# Side-chain replacements in a nanobody against a DUF2695 domain-containing protein

The target is a DUF2695 domain-containing protein from Pseudomonadota.

Target sequence: MKTALGSRVAFMKTEDRNRKNAWKAQQRQEAQSAFPLSNVLLESLFQSVETRVENEGCDHTYRFTSGWLSDHQLASTPVLDWLAEHGGFCDCEVVANARDHWEQNK

Starting nanobody, numbered sequentially along the chain: QVQLVESGGGLVQAGGSLRLSCAASGSISSDYVAGWYRQAPGKQRDFLAVIRPGGSTRYADSVKGRFTISRDNAKNTAYLQMNSLKVEDTAVYYCAALDISDVPTLYWGQGTQVTVSS

The two are predicted to dock like this:
């Protein structure tokens, strides 16, 4: 709904900006509610996987991601499902795509 | 025990369309997340699109509005409809499936070539 507070162009641009900001805030809150781990744990995951991919390369599996989850005794299904939903279908894509989603919404 | 087979690739003129298919064979569950990626020579593999079993989708910005991912759960097949193709879309296209019904298991197809000529 467009606010009918006046016919000034500057007011119309302000209402559009406010609507865009409210939508972005709602999207961020929805994204955060879907995070499968705390921000501290997600940062640790992404940093560990990035380091391993930089040093050893990606074989297009989840070998480093799964190893990190196992080392932390965390269930893999909810984390891998969330990673895949955000473009992380292997260790290098976890770092390239899912991490960006997390960084934008944390 | 699961194999993903991509099909529908080939040569197409810029501005044209192609539809890729990714048929999952073997013992895959109906609870898999399907995705499409592409890789041009000398470049890293790029994410394109993902679809969940329930039909929700996400797209890379570079293809949003031009590409549409869909699935037919009865056939265990995912599709990528590619419209308004550009020369820059030339690549090998790979499908991926993450089966999350039990122990999460990731599968990749062997790829199908798409070549867009000007």
């Amino acid at each position: 709904m467009k606010t009918a507070l006046g016919s000034r162009v500057a007011f119309m641009k302000t209402e559009d900006r406010n609507r865009k900001n409210a939508w972005k805030a709602q999207q961020r809150q929805e994204a955060q509610s879907a995070f499968p781990l705390s921000n501290v744990l997600l940062e640790s995951l992404f940093q560990s996987v990035e380091t391993r991919v930089e040093n050893e390369g990606c074989d297009h599996t989840y070998r480093f991601t799964s190893g990190w989850l196992s080392d932390h005794q965390l269930a893999s299904t909810p984390v891998l499902d969330w990673l895949a939903e955000h473009g992380g279908f292997c260790d290098c894509e976890v770092v390239a795509n899912a991490r960006d989603h997390w960084e934008q919404n944390k | 025990q699961v194999q993903l087979v991509e099909s529908g690739g080939g040569l197409v003129q810029a501005g044209g369309s192609l539809r890729l298919s990714c048929a999952a064979s073997g013992s895959i569950s109906s609870d898999y997340v399907a995705g499409w990626y592409r890789q041009a020579p000398g470049k890293q593999r790029d994410f394109l699109a993902v679809i969940r079993p329930g039909g929700s989708t996400r797209y890379a910005d570079s293809v949003k509005g031009r590409f549409t991912i869909s699935r037919d759960n009865a056939k265990n097949t995912a599709y990528l409809q590619m419209n308004s193709l550009k020369v820059e879309d030339t690549a090998v296209y790979y499908c991926a499936a993450l089966d999350i019904s039990d122990v999460p298991t990731l599968y990749w197809g062997q790829g199908t070539q798409v070549t867009v000529s000007s």

All structures and effects of sequence changes described here are computed predictions, not measurements.

## 1. G35A and D102S

The starting nanobody serves as the reference. Its G35, in CDR1, grazes target F89, and D102, in CDR3, grazes target T77. When G35A and D102S are put into the binder, predicted affinity falls sharply. The model cannot place the variant reliably on the target. Even an added methyl group may crowd position 35, although the lost charge at 102 could also matter.

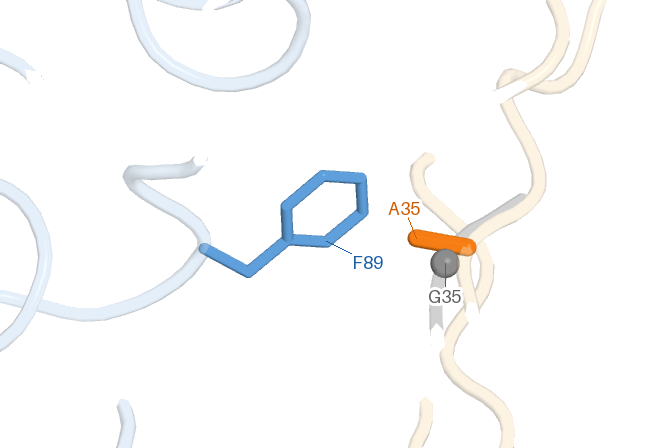
G35A beside target F89, with the old side chain in gray, the new one in orange and the target in blue. Each close-up shows one of several predicted models, with close polar atoms joined by dashes; the text counts only contacts that most of the models share.

## 2. V33Y and G35Q

Both replacements are in CDR1, where V33 rests against target F89 and G35 only brushes it. With V33Y and G35Q installed, the binder is expected to be far inferior. No dependable complex emerges. Enlarging both residues plausibly overfills the space around the phenyl ring.

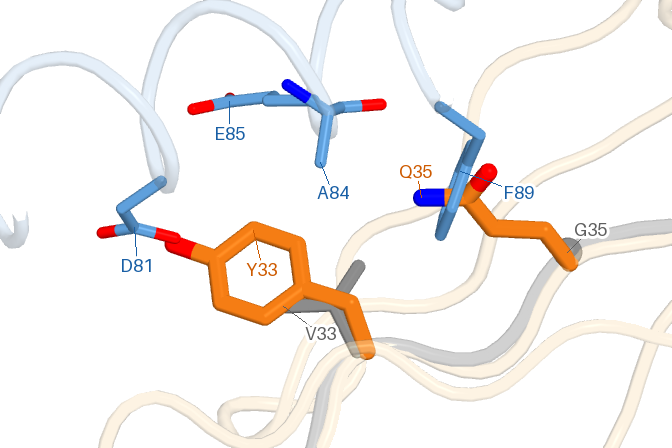
V33Y and G35Q, overlaid on the reference pose, with target D81, A84, E85 and F89.

## 3. R52G and L106P

R52, in CDR2, forms salt bridges with target D81 and E85, while L106, in CDR3, lies against target Y62 and F89. Relative to the reference, R52G with L106P is predicted to be highly detrimental to binding. The binding geometry becomes uncertain. Glycine forfeits the charge pairing and proline may distort the end of CDR3, so either could be responsible.

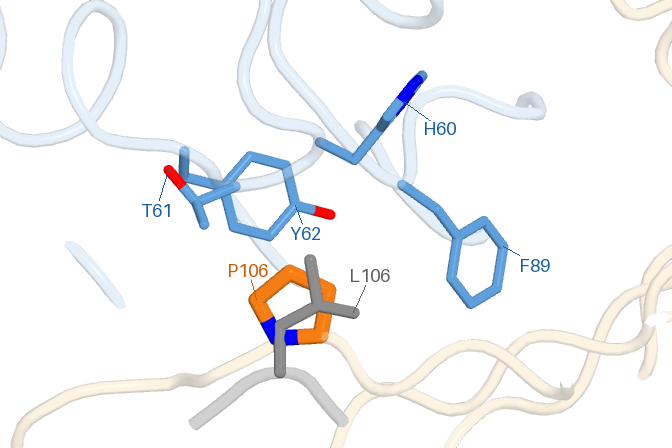
L106P with target H60, T61, Y62 and F89.

## 4. L98Y

The CDR3 residue L98 sits against target Y62 and L80. With L98Y alone, modelled binding weakens greatly, and no trustworthy pose is found. This nonpolar patch probably suits a compact, branched side chain better than a longer, rigid ring with a hydroxyl group.

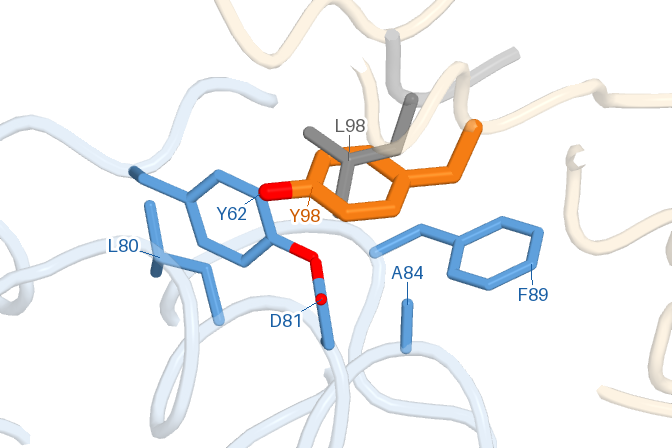
L98Y with target Y62, L80, D81, A84 and F89.

## 5. A97L and P104R

In CDR3, A97 makes marginal contact with target F89, and P104 leans on target T77 and L80. The A97L/P104R variant looks, in the prediction, like a much worse binder than the reference. Its placement is unresolved. Arginine brings a long, charged chain to L80 and removes proline's constraint on the loop, a possible cause that is not separated from A97L.

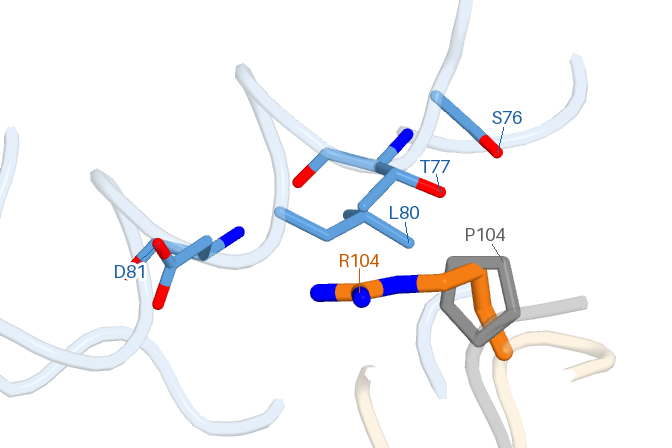
P104R, overlaid on the reference pose, with target S76, T77, L80 and D81.

## 6. R58H and I100P

R58, in CDR2, lies along target H86 and hydrogen-bonds to its backbone, while I100, in CDR3, contacts target D81. When R58H and I100P are introduced, computed affinity drops steeply, and the model settles on no credible arrangement. Histidine may be too short for the hydrogen bond, or proline may bend CDR3 away from the target helix.

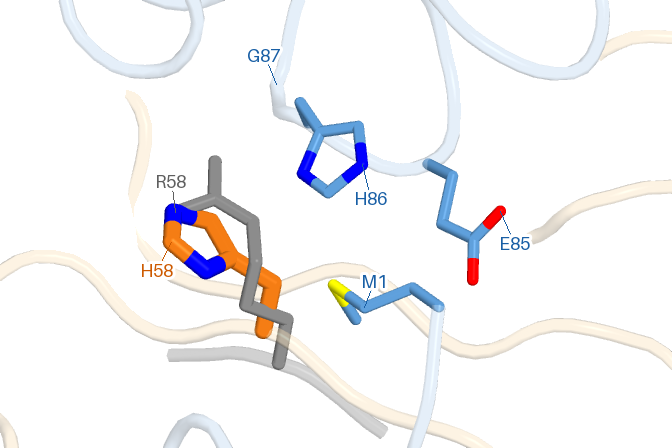
R58H with target M1, E85, H86 and G87.

## 7. V33Y and P104Q

V33 of CDR1 contacts target F89, and P104 of CDR3 contacts target T77 and L80. With V33Y and P104Q installed, the nanobody is predicted to be a markedly inferior binder. The complex cannot be modelled with confidence. Tyrosine at 33 and a polar residue at 104 have each now appeared in separate large losses, which casts suspicion on both without isolating either.

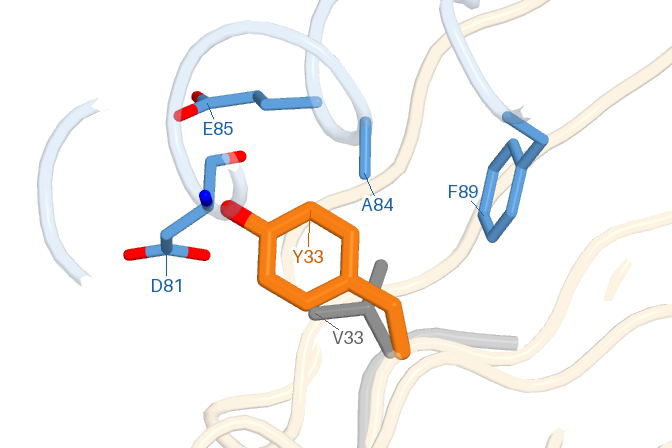
V33Y, overlaid on the reference pose, with target D81, A84, E85 and F89.

## 8. V50P and R52K

In CDR2, V50 touches target E85 and F89, and R52 pairs with target D81 and E85. Relative to the reference, V50P with R52K is predicted to be strongly beneficial for binding. This design becomes the reference.

P50 touches only E85, and K52 keeps the salt bridge to E85 but not to D81. Framework residue F47 gains contact with target F89, while the binder's V33, R45 and R58 lose their packing against target F89, H60 and H86, respectively. The binder may seat itself differently around F89 while retaining a positive charge by the acidic helix. The contacts alone do not explain so large a gain, and neither replacement can be credited individually.

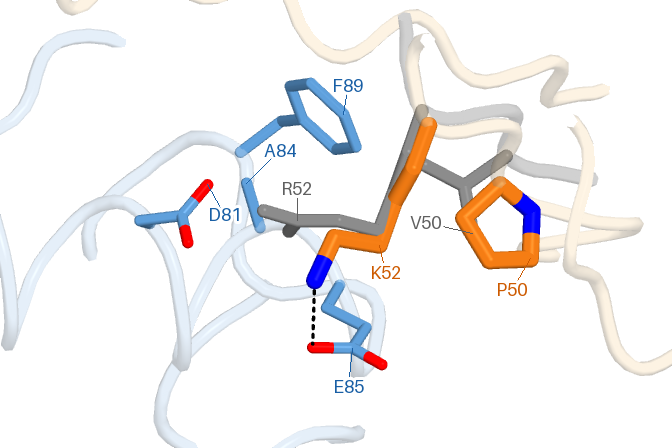
V50P and R52K with target D81, A84, E85 and F89.

## 9. G35D and K52Y

G35 of CDR1 skims target F89, and K52 of CDR2 forms a salt bridge with target E85. With G35D and K52Y, predicted binding weakens severely, leaving no well-defined complex. The pair removes a positive charge and adds a negative one, probably a poor match for an acidic surface, and aspartate may also crowd F89.

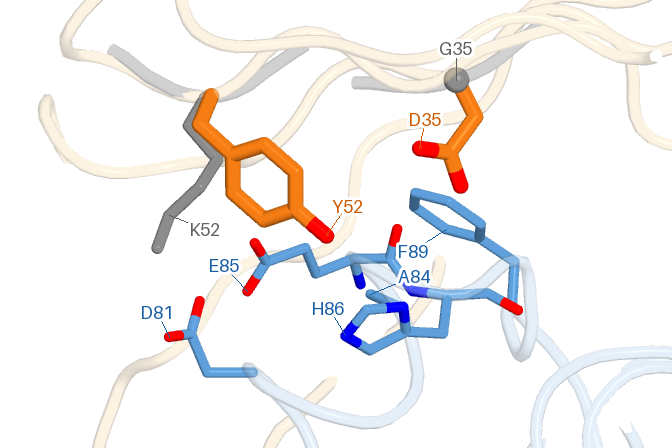
G35D and K52Y, overlaid on the reference pose, with target D81, A84, E85, H86 and F89.

## 10. L98K and P104T

In the current reference, CDR3 residue L98 nestles among target Y62, L80, A84 and F89, and P104 touches target L80. The L98K/P104T variant is computed to be a far worse binder, and its orientation is uncertain. Burying a lysine charge in this largely nonpolar site is likely costly, and threonine may also loosen the loop.

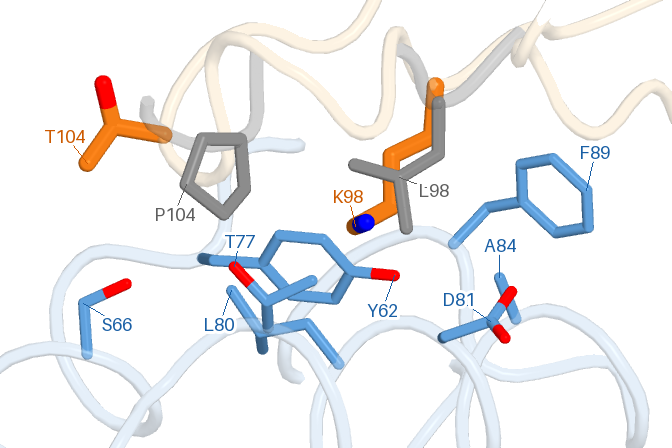
L98K and P104T with target Y62, S66, T77, L80, D81, A84 and F89.

## 11. L106V

L106, near the end of CDR3, contacts target T61, Y62 and F89. When L106V is put into the binder, predicted affinity rises, and the design becomes the reference. Valine touches the same residues, so new contacts do not account for the gain. Its shorter, β-branched side chain may fit more easily against the aromatic rings or favor an extended backbone.

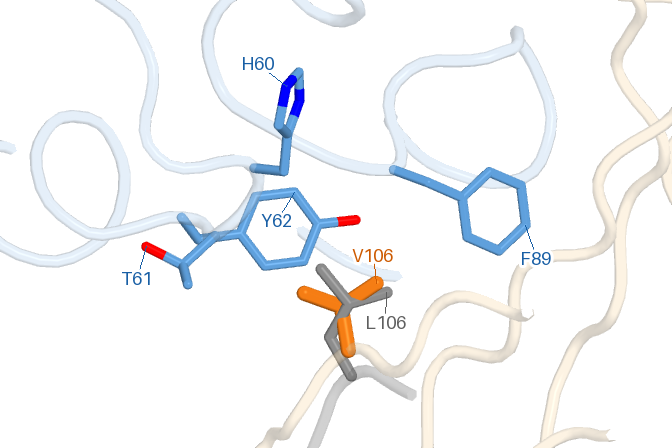
L106V with target H60, T61, Y62 and F89.

## 12. A97Y

The CDR3 residue A97 lies at the fringe of target F89. With A97Y installed, the binder is expected to be about equivalent, and the reference is kept. Despite its size, tyrosine also makes only glancing contact with F89, which suggests that this side chain points away from the interface.

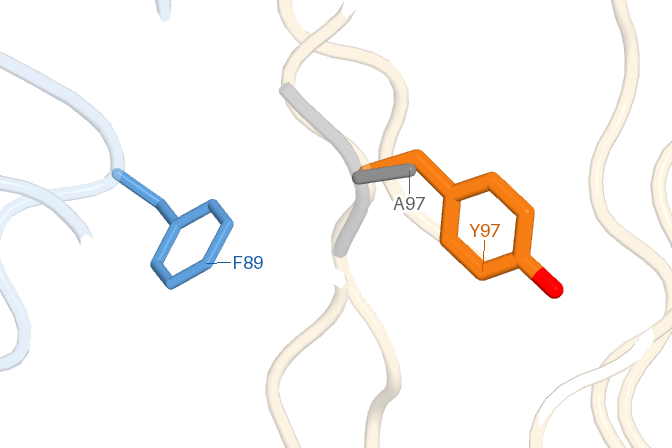
A97Y with target F89.

## 13. P50I and A97I

P50 of CDR2 rests on target E85, and A97 of CDR3 grazes target F89. Relative to the reference, P50I with A97I is predicted to be very detrimental to binding.

I50 contacts both E85 and F89, I97 stays peripheral, and K52 gains a salt bridge to target D81. However, binder F47 loses target H86 and F89, and binder L98 also loses F89. Like the original valine, isoleucine at 50 reaches F89 while F47 does not, suggesting that a branched residue here displaces more useful packing. The tolerance of A97Y points toward P50I as the cause, without proving it.

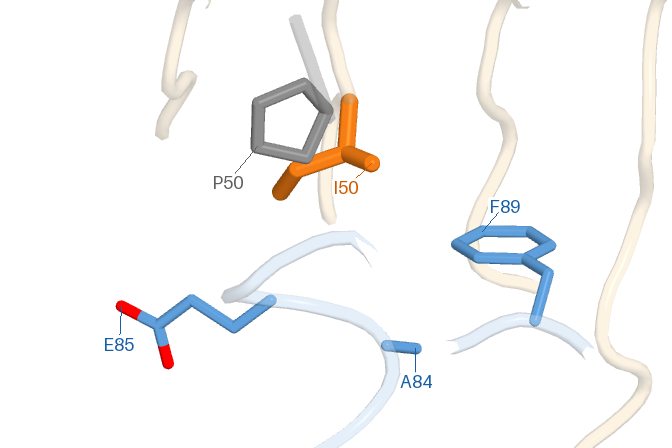
P50I with target A84, E85 and F89.

## 14. G35I and V106L

G35 of CDR1 brushes target F89, while V106 of CDR3 sits against target T61, Y62 and F89. With G35I and V106L, computed binding weakens drastically, and no reliable pose remains. Restoring leucine makes this sequence design 8 plus G35I. Because design 8 has a defined complex, its loss can be traced to isoleucine at 35, probably through crowding.

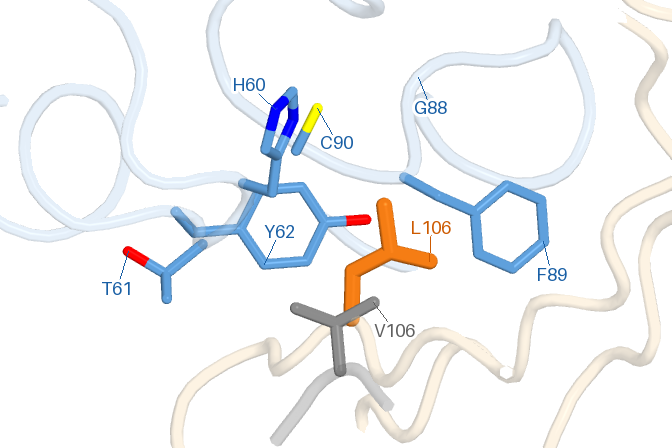
V106L, overlaid on the reference pose, with target H60, T61, Y62, G88, F89 and C90.

## 15. G35I and L98H

G35 of CDR1 borders target F89, and L98 of CDR3 contacts target Y62, L80, A84 and F89. In the model, the G35I/L98H variant looks like a much worse binder than the reference and cannot be positioned with any certainty. G35I could suffice to explain this, though histidine's polar ring may also suit the nonpolar site poorly.

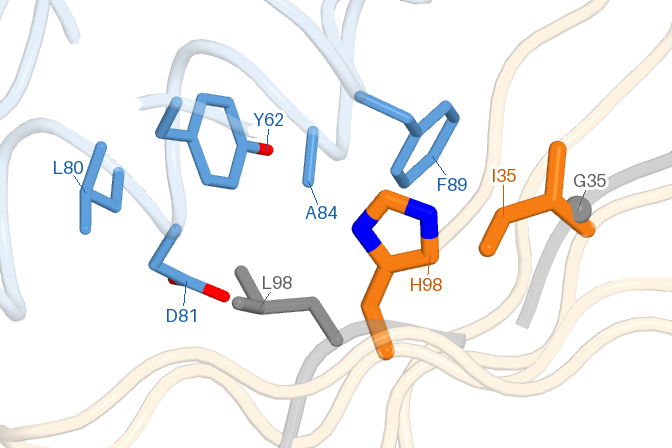
G35I and L98H with target Y62, L80, D81, A84 and F89.

## 16. V33M and I100L

V33 of CDR1 now only skirts target D81, A84 and F89, while I100 of CDR3 contacts target T77 and D81. When V33M and I100L are introduced, predicted affinity rises, and this design becomes the reference.

M33 lies against target D81, A84, E85 and F89, L100 adds target L80 to its contacts, and K52 bridges to D81 as well as E85. Flexible methionine may fill a gap that valine leaves open and rigid tyrosine fits poorly, while leucine extends the nonpolar contact along the helix. Their separate contributions are unknown.

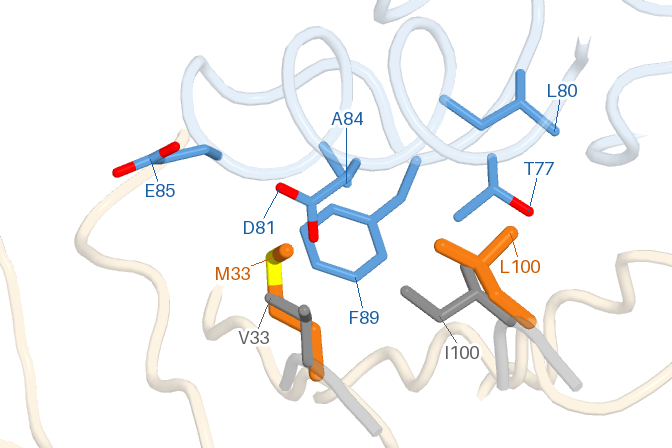
V33M and I100L with target T77, L80, D81, A84, E85 and F89.

## 17. G35Y

G35 of CDR1 makes only slight contact with target F89. With G35Y installed, the binder is predicted to be greatly inferior, and no convincing complex is obtained. This single replacement supports the inference that glycine matters for the room it leaves for F89.

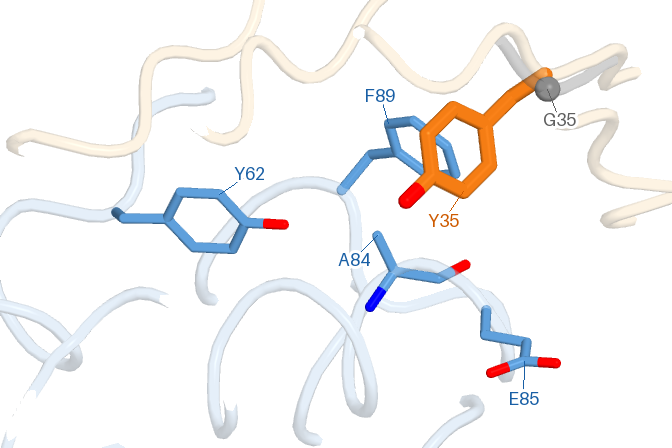
G35Y, overlaid on the reference pose, with target Y62, A84, E85 and F89.

## 18. G35N and V106Y

G35 of CDR1 grazes target F89, and V106 of CDR3 contacts target Y62 and F89. Relative to the reference, G35N with V106Y is predicted to harm binding severely. The pose is indeterminate. Both replacements add bulk beside F89, at positions where smaller residues have fared better, and either may obstruct it.

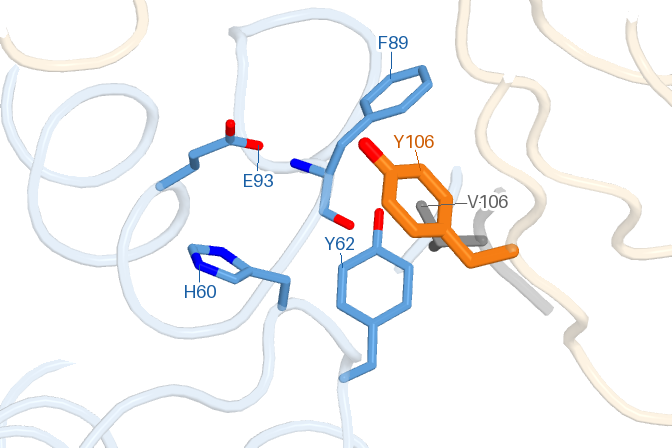
V106Y with target H60, Y62, F89 and E93.

## Final design and target preferences

The best design overall is design 16, which carries V33M, V50P, R52K, I100L and L106V. It has a confidently modelled interface and is predicted to bind far better than the starting nanobody.

Final sequence: QVQLVESGGGLVQAGGSLRLSCAASGSISSDYMAGWYRQAPGKQRDFLAPIKPGGSTRYADSVKGRFTISRDNAKNTAYLQMNSLKVEDTAVYYCAALDLSDVPTVYWGQGTQVTVSS

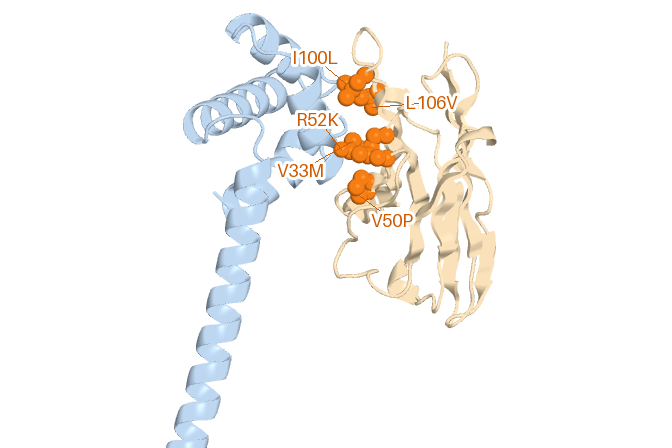
The final complex, with the target in pale blue, the binder in pale orange and side chains that differ from the start as orange spheres.

The predictions favor a close, largely nonpolar enclosure for target F89, formed by binder M33, Y37, F47, A96, L98, V106 and W108. Y37 also hydrogen-bonds to the target backbone at G87 and F89, and W108 to that of H60, although neither was varied. Along the target helix, the preferred designs place leucines at 98 and 100 and proline at 104 against L80, and a positive lysine at 52 against D81 and E85. They pair that lysine with proline at 50, and have a flexible nonpolar residue at 33 and a small branched one at 106. Position 97 tolerates tyrosine without evident benefit.

The predictions most consistently disfavor any side chain at 35, where every replacement tried accompanies a large loss, and they also reject tyrosine at 98. On weaker evidence from paired replacements, they argue against polar or charged residues at 98 and 104, tyrosine at 33 or 106, proline at 100 or 106, isoleucine at 50, and removing the positive charge at 52.